Shaping a nanobody against a PTS EIIB domain

How does a protein grip a surface where greasy side chains lie among charged ones? Our target, a PTS EIIB type-2 domain-containing protein, poses this problem at a site where helices and loops mix leucine, alanine and proline with lysine and glutamate. A binder has to cover the nonpolar parts while leaving the polar groups either in water or with a partner. Every structure and binding outcome here is a computed prediction, and none comes from an experiment.

The target sequence is: MRVLVSCANGSGTSLMMMRTAQKALEGLGFEITNIHHCSISEGKNTARNYDVVYTPTTFTDMFKDAAARGVEVIGIKNPMSAKEIAEATEKSSLPERFLNK

The starting nanobody is: EVQVVESGGGLVQPGGSLRLSCAASGFTVSFSELQIGWYRQAPGNQHERVAIIFKAGGAHYPDSVKGRFTISRDNAKNTGYLQMNSLKSEDTAVYYCATTYLNDYNTFIKYWGQGTQVTVSS

Computed backbone of the complex, before any changes:
């Protein structure tokens, strides 16, 4: 599974959310083949190359074109919460798409 | 002390059925907070996940066992189950139960059982 984490500036918050998402996804049993963190600007241009984008809830609309191409877009309120990321991932299309292989 | 113990393995003919049990004890959280997974390993192969059930009850299976295997849980008995039907020789492996939960430090903790042998042979 190819994972993008995109926040406003691509700074420490995107790195922290990426580390938290990696822990949550591995805890849920997903295999991560590529994980990257970036700014929203970079994320909009590259999201189509990933299976899922984690981003703050305020930015999910920036990924509408990627969502139309089949990329799962998951909005997160607390980037440090493995619980929030895990629960949102469980409710997404990702378990059916990637845990049934 | 945390313990995860599998049981119910054995020798069965092709087309037969087995039910594996996963008894979990010694956790600092309720059994209802555990994610339960079943994995198998044949000699010379890597571990293969054959079933997972989330704490909310969502169950997922790879295509190799889908429709033949069913994961379930009985939270009152602190036990997970794997019902294996229509067994094939390719299902011969050691089967492992794994439990996963999120601790108070925002970290997923995983415990493995020691495994139970399943052999499908004429």
């Amino acid at each position: 599974m190819r994972v993008l984490v995109s926040c406003a500036n691509g700074s420490g918050t995107s790195l922290m959310m990426m580390r938290t998402a990696q822990k949550a996804l591995e805890g849920l049993g997903f295999e991560i083949t590529n994980i990257h963190h970036c700014s929203i600007s970079e994320g909009k241009n590259t999201a189509r190359n990933y299976d899922v984008v984690y981003t703050p809830t305020t930015f999910t609309d920036m990924f509408k074109d990627a969502a139309a191409r089949g990329v799962e877009v998951i909005g997160i309120k607390n980037p440090m919460s493995a619980k929030e990321i895990a629960e949102a991932t469980e409710k997404s299309s990702l378990p059916e798409r990637f845990l049934n292989k | 002390e945390v313990q995860v113990v599998e049981s119910g393995g054995g020798l069965v003919q092709p087309g037969g059925s087995l039910r594996l049990s996963c008894a979990a004890s010694g956790f600092t959280v309720s059994f209802s907070e555990l994610q339960i997974g079943w994995y198998r390993q044949a000699p010379g192969n890597q571990h293969e996940r054959v079933a997972i059930i989330f704490k909310a009850g969502g169950a997922h299976y790879p295509d190799s066992v889908k429709g033949r295997f069913t994961i379930s849980r009985d939270n009152a008995k602190n036990t997970g189950y794997l019902q294996m039907n229509s067994l094939k020789s390719e299902d011969t492996a050691v089967y492992y139960c794994a439990t996963t939960y999120l601790n108070d430090y925002n970290t997923f903790i995983k415990y493995w059982g020691q495994g139970t042998q399943v052999t499908v042979s004429s």

Residues are numbered sequentially along each chain, without an antibody numbering scheme. Each candidate is made from, and compared with, the best design so far, which we call the template.

What happens with H60Y, in the binder's CDR2 loop? The modelled interaction gets stronger. Histidine rests against target P95 and L99, and tyrosine keeps both while also reaching E96 and N100. The larger ring probably covers this helix end and the adjoining loop more fully. This candidate becomes the template.

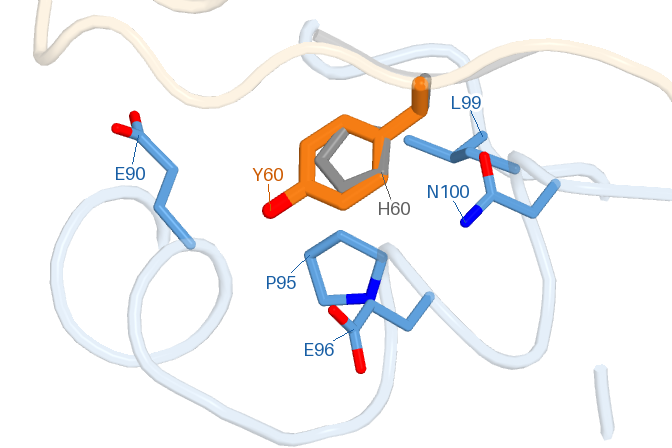
H60Y beside target P95, E96, L99 and N100, with the old side chain gray, the new one orange and target residues blue. Dashes in these pictures mark polar contacts in a single prediction; the text follows the consensus of the predictions, so the two can differ.

And if the same position takes proline, Y60P? The candidate is predicted to bind far more weakly. Proline touches only target P95 and L99, and binder K66 loses its contact with target N100, including a hydrogen bond to the backbone. Lost coverage is a likely cause, perhaps compounded by proline's constraint on the binder's own backbone.

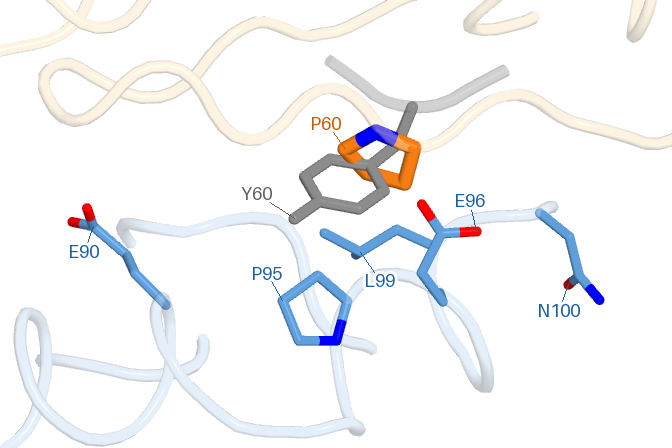
Y60P near target P95, E96, L99 and N100.

What does A56F do, elsewhere in CDR2? Predicted binding stays about the same. Alanine has no steady partner, whereas phenylalanine lies against target E87, E90 and K91, and its backbone hydrogen bonds to E90. Binder K55 also meets target E87. Covering charged, water-loving residues may cost as much as it returns, and the template keeps alanine.

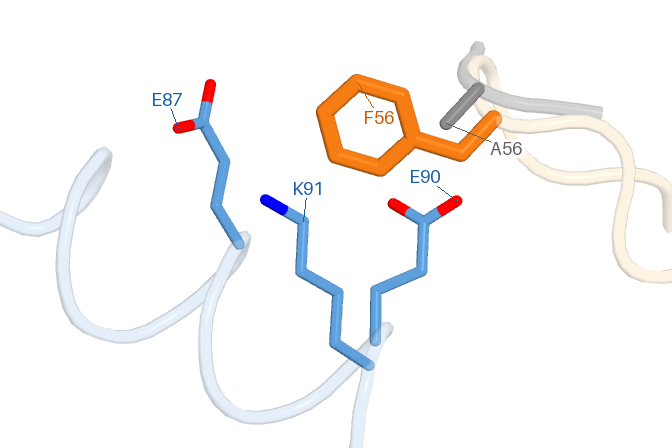
A56F with target E87, E90 and K91.

How does leucine fare there, as A56L? The modelled interaction is again essentially unchanged, so the substitution is not kept. Leucine reaches target E90 and K91, and binder K55 meets target E87. Added contact evidently need not mean added predicted affinity.

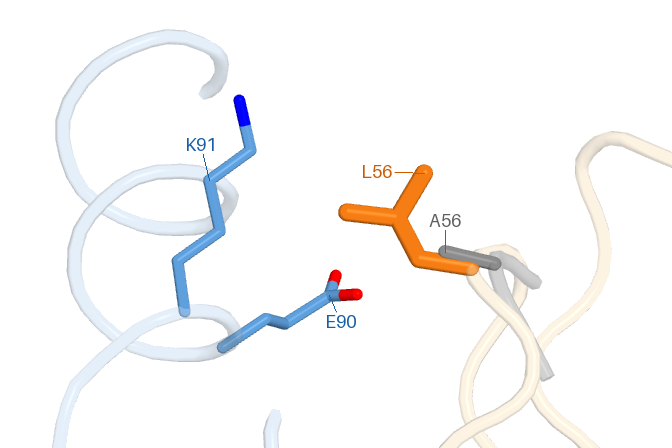
A56L with target E90 and K91.

What would you expect from N106W, in CDR3? The modelled interaction gets much weaker. Asparagine hydrogen bonds to the backbone of target M80 and A82 and sits against A82, while tryptophan finds no lasting contact. A small amide seems to suit this backbone in a way that a bulky ring cannot, and asparagine stays.

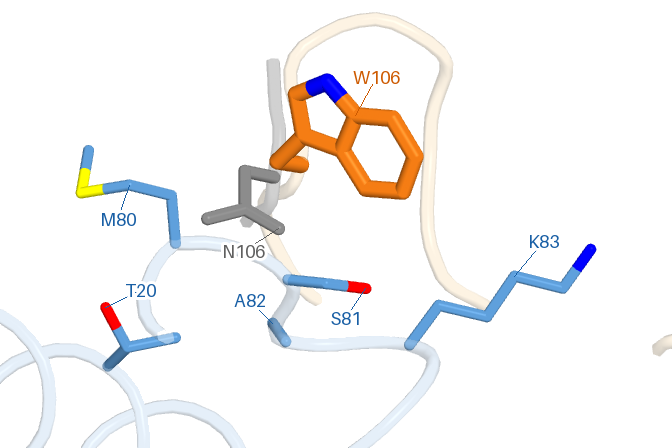
N106W near target M80, S81, A82 and K83.

Suppose Q35R in CDR1 comes with L102Y and F108L in CDR3: what then? This candidate is predicted to bind more weakly and is set aside. Arginine trades glutamine's hydrogen bond to the target G27 backbone for a salt bridge with target E90. Tyrosine keeps target A82 and K83, adds A86, and bonds to the backbone of K23 and A24. But leucine at 108 gives up target A24 and A86, and binder R49 stops leaning on target L99. The losses may outweigh the gains, though we cannot blame any one substitution.

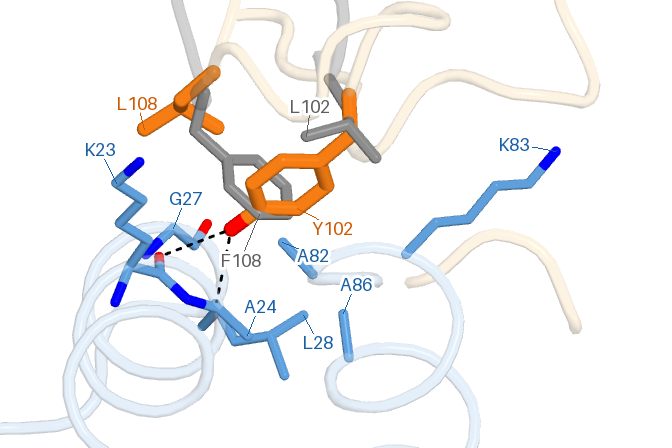
L102Y and F108L among target K23, A24, G27, A82, K83 and A86.

What about T100H, in the binder's CDR3? Predicted binding weakens. Threonine only grazes target G27, while histidine forms a hydrogen bond to its backbone. The contacts do not explain this result, and the template retains threonine.

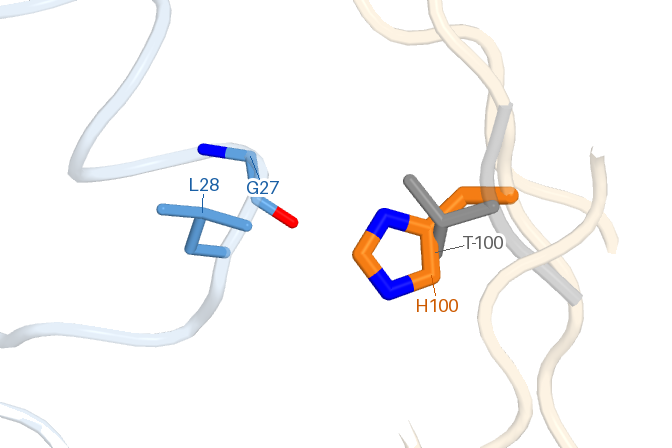
T100H beside target G27 and L28.

How do Y60V, Y61H and T100Q behave together? The modelled interaction becomes far weaker, and none is kept. Valine loses target E96, and histidine at 61 merely brushes target N100, where the tyrosine's backbone makes a hydrogen bond. Glutamine at 100 bonds to the target G27 backbone, but binder Q35 loses its own bond there. Binder R49 and K66 also lose contacts with target L99 and N100, respectively. The disturbance is too widespread to assign to one change.

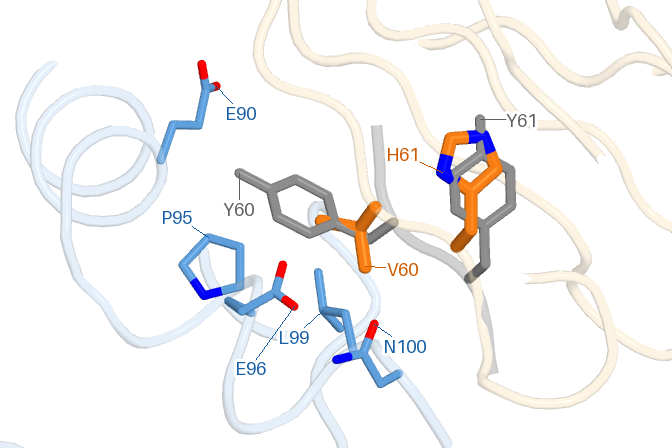
Y60V and Y61H near target P95, E96, L99 and N100.

What follows from F54G, in CDR2? The candidate is expected to bind more weakly. Phenylalanine sits among target L28, E90, P95 and L99, and glycine holds none of them. Binder R49 gains a hydrogen bond to the target G29 backbone, while binder K66 loses its bond to target N100. Leaving a largely nonpolar patch uncovered probably accounts for the decline, and the template stands.

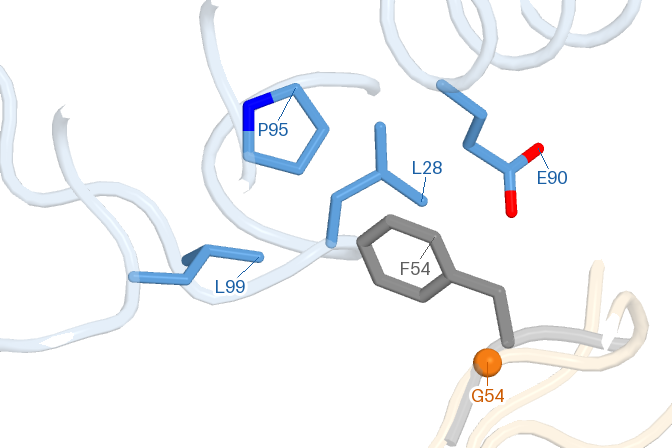
F54G with target L28, E90, P95 and L99.

Where do Y61N, L102I and F108L take us? Predicted binding is about level, so the template is unchanged. Asparagine at 61 preserves the hydrogen bond to target N100, which uses the binder's backbone. Isoleucine covers target A82 and K83 as leucine does. Position 108 loses target A24 and A86 but gains K23, and the backbone of binder N106 also bonds to target K23. These substitutions may each be tolerated, or their effects may cancel.

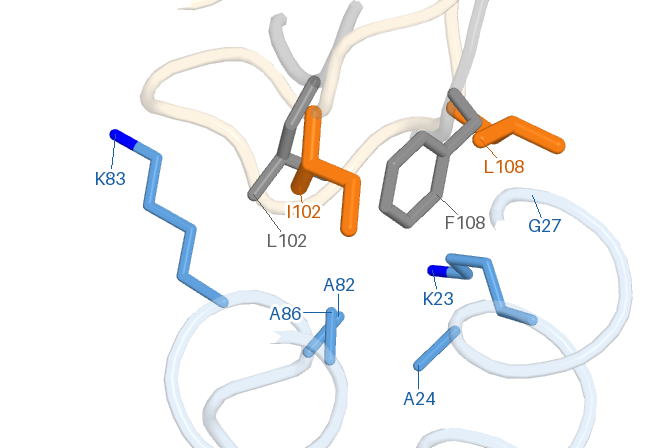
F108L and L102I among target K23, A24, G27, A82, K83 and A86.

What does the binder make of Y60R? It is predicted to bind far more weakly. Tyrosine spans target P95, E96, L99 and N100, but with arginine the complex has no reliable modelled arrangement, so there are no new contacts to read. A flexible, charged chain may be a poor replacement for the ring, which stays.

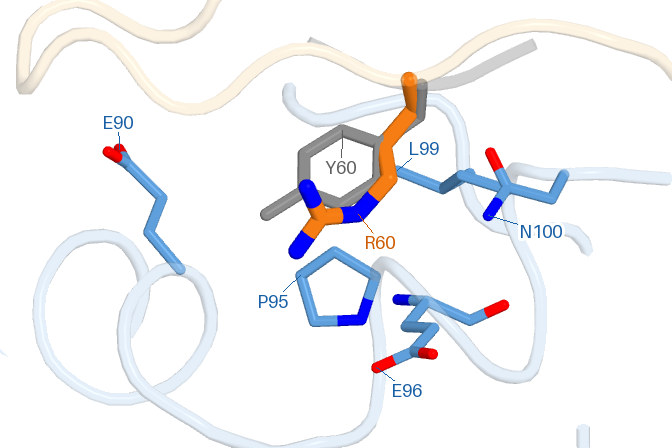
Y60R with target P95, E96, L99 and N100.

And the combination of F54Y, Y60L and N106W? The modelled interaction is much weaker, and the candidate is dropped. The binder cannot be placed on the target with confidence. N106W is already harmful alone, and Y60L removes the ring at 60, so both are suspects. We learn nothing separate about tyrosine at 54.

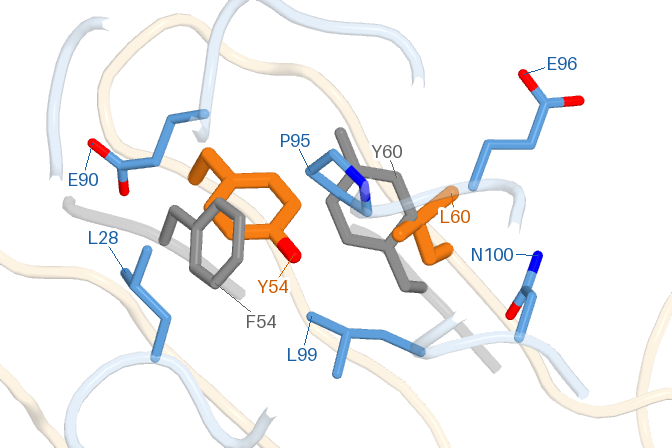
Y60L and F54Y with target L28, E90, P95, E96, L99 and N100.

How does I52Y, in CDR2, turn out? Weaker binding is predicted, so isoleucine remains. It only skims target L28 and L99, whereas tyrosine presses on L99 and bonds to the L28 backbone. Binder R49 and F108 gain contacts too, but binder Q35 loses its hold on target G27 and L28, and binder K66 loses its bond to target N100. The larger side chain may win its contacts at its neighbours' expense.

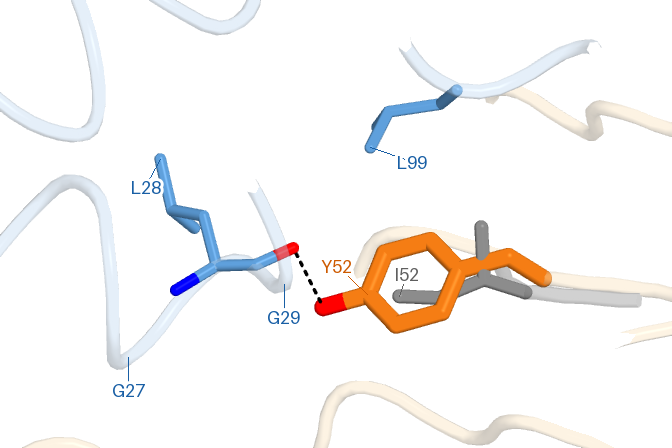
I52Y near target G27, L28, G29 and L99.

What would you expect from A56F, T107E and F108W together? The candidate is predicted to bind more tightly, and all three enter the template. Tryptophan keeps target A24, G27 and A86, adds K23 and L28, and hydrogen bonds to the K23 backbone, which a phenylalanine side chain cannot do. Binder F56 lies on target E87, E90 and K91, while position 107 has no steady contact before or after. Binder N106 gains a backbone bond to target K23, and binder K55 meets target E87 but nears the like charge of K83. Since A56F alone changes little, tryptophan is a plausible contributor, but no candidate isolates it.

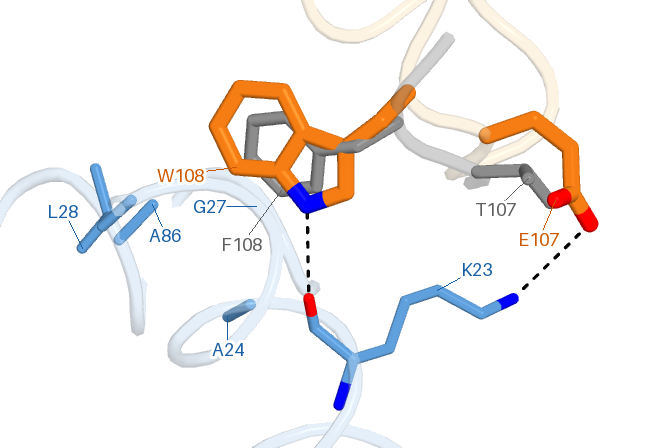
F108W and T107E with target K23, A24, G27, L28 and A86.

What does F54L do to this template? The modelled interaction gets stronger, and leucine is carried forward. It keeps target L28, E90 and P95 and lets go of L99, so the contacts alone do not explain the gain. Perhaps a branched side chain fits more comfortably than the ring while still supplying the cover that glycine lacks.

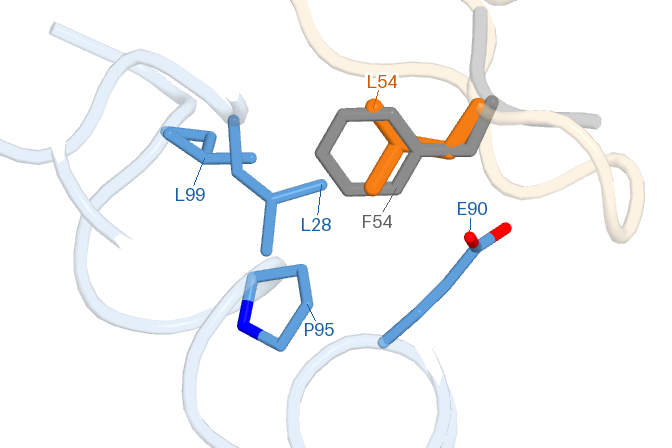
F54L with target L28, E90, P95 and L99.

And lysine in that place, L54K? This candidate is predicted to bind more weakly. Lysine still touches target L28 and E90 and adds a hydrogen bond to the L28 backbone, but it loses P95. Holding a charge on this largely nonpolar patch probably costs more than the bond repays, and leucine stays.

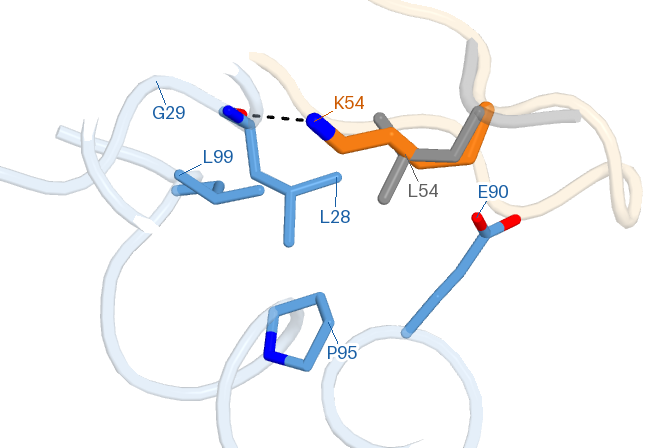
L54K near target L28, G29, E90 and P95.

The best design overall carries F54L, A56F, H60Y, T107E and F108W. It is predicted to bind far more tightly than the starting nanobody, with a confidently modelled interface.

Its sequence is: EVQVVESGGGLVQPGGSLRLSCAASGFTVSFSELQIGWYRQAPGNQHERVAIILKFGGAYYPDSVKGRFTISRDNAKNTGYLQMNSLKSEDTAVYYCATTYLNDYNEWIKYWGQGTQVTVSS

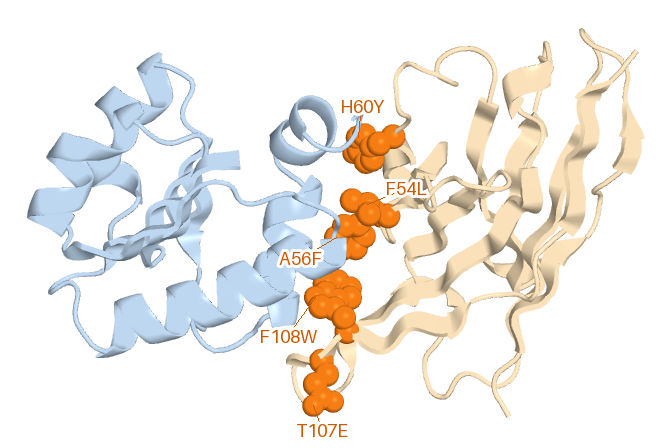
The whole final complex, with the target pale blue, the binder pale orange and side chains that differ from the start as orange spheres.

So what does this target want from a binder? The predictions favor tyrosine at binder position 60, spread over target P95, E96, L99 and N100, and a medium-sized nonpolar leucine at binder 54, against target L28 and P95. They favor a small amide, asparagine, at binder 106, bonded to the backbone of target M80 and A82. Tryptophan at binder 108, spanning target K23 to L28 and reaching A86, is favored in company with binder F56 and E107. In support, binder Q35 and R49 bond to the target's backbone, and an aliphatic side chain at binder 102 covers target A82 and K83.

On the binder, the predictions argue against proline or arginine at 60, glycine or lysine at 54, tryptophan at 106, tyrosine at 52 and histidine at 100. Several of these add a hydrogen bond and still weaken the modelled interaction, so the favored approach is to fit the nonpolar patches closely while preserving the bonds already made to the target's backbone.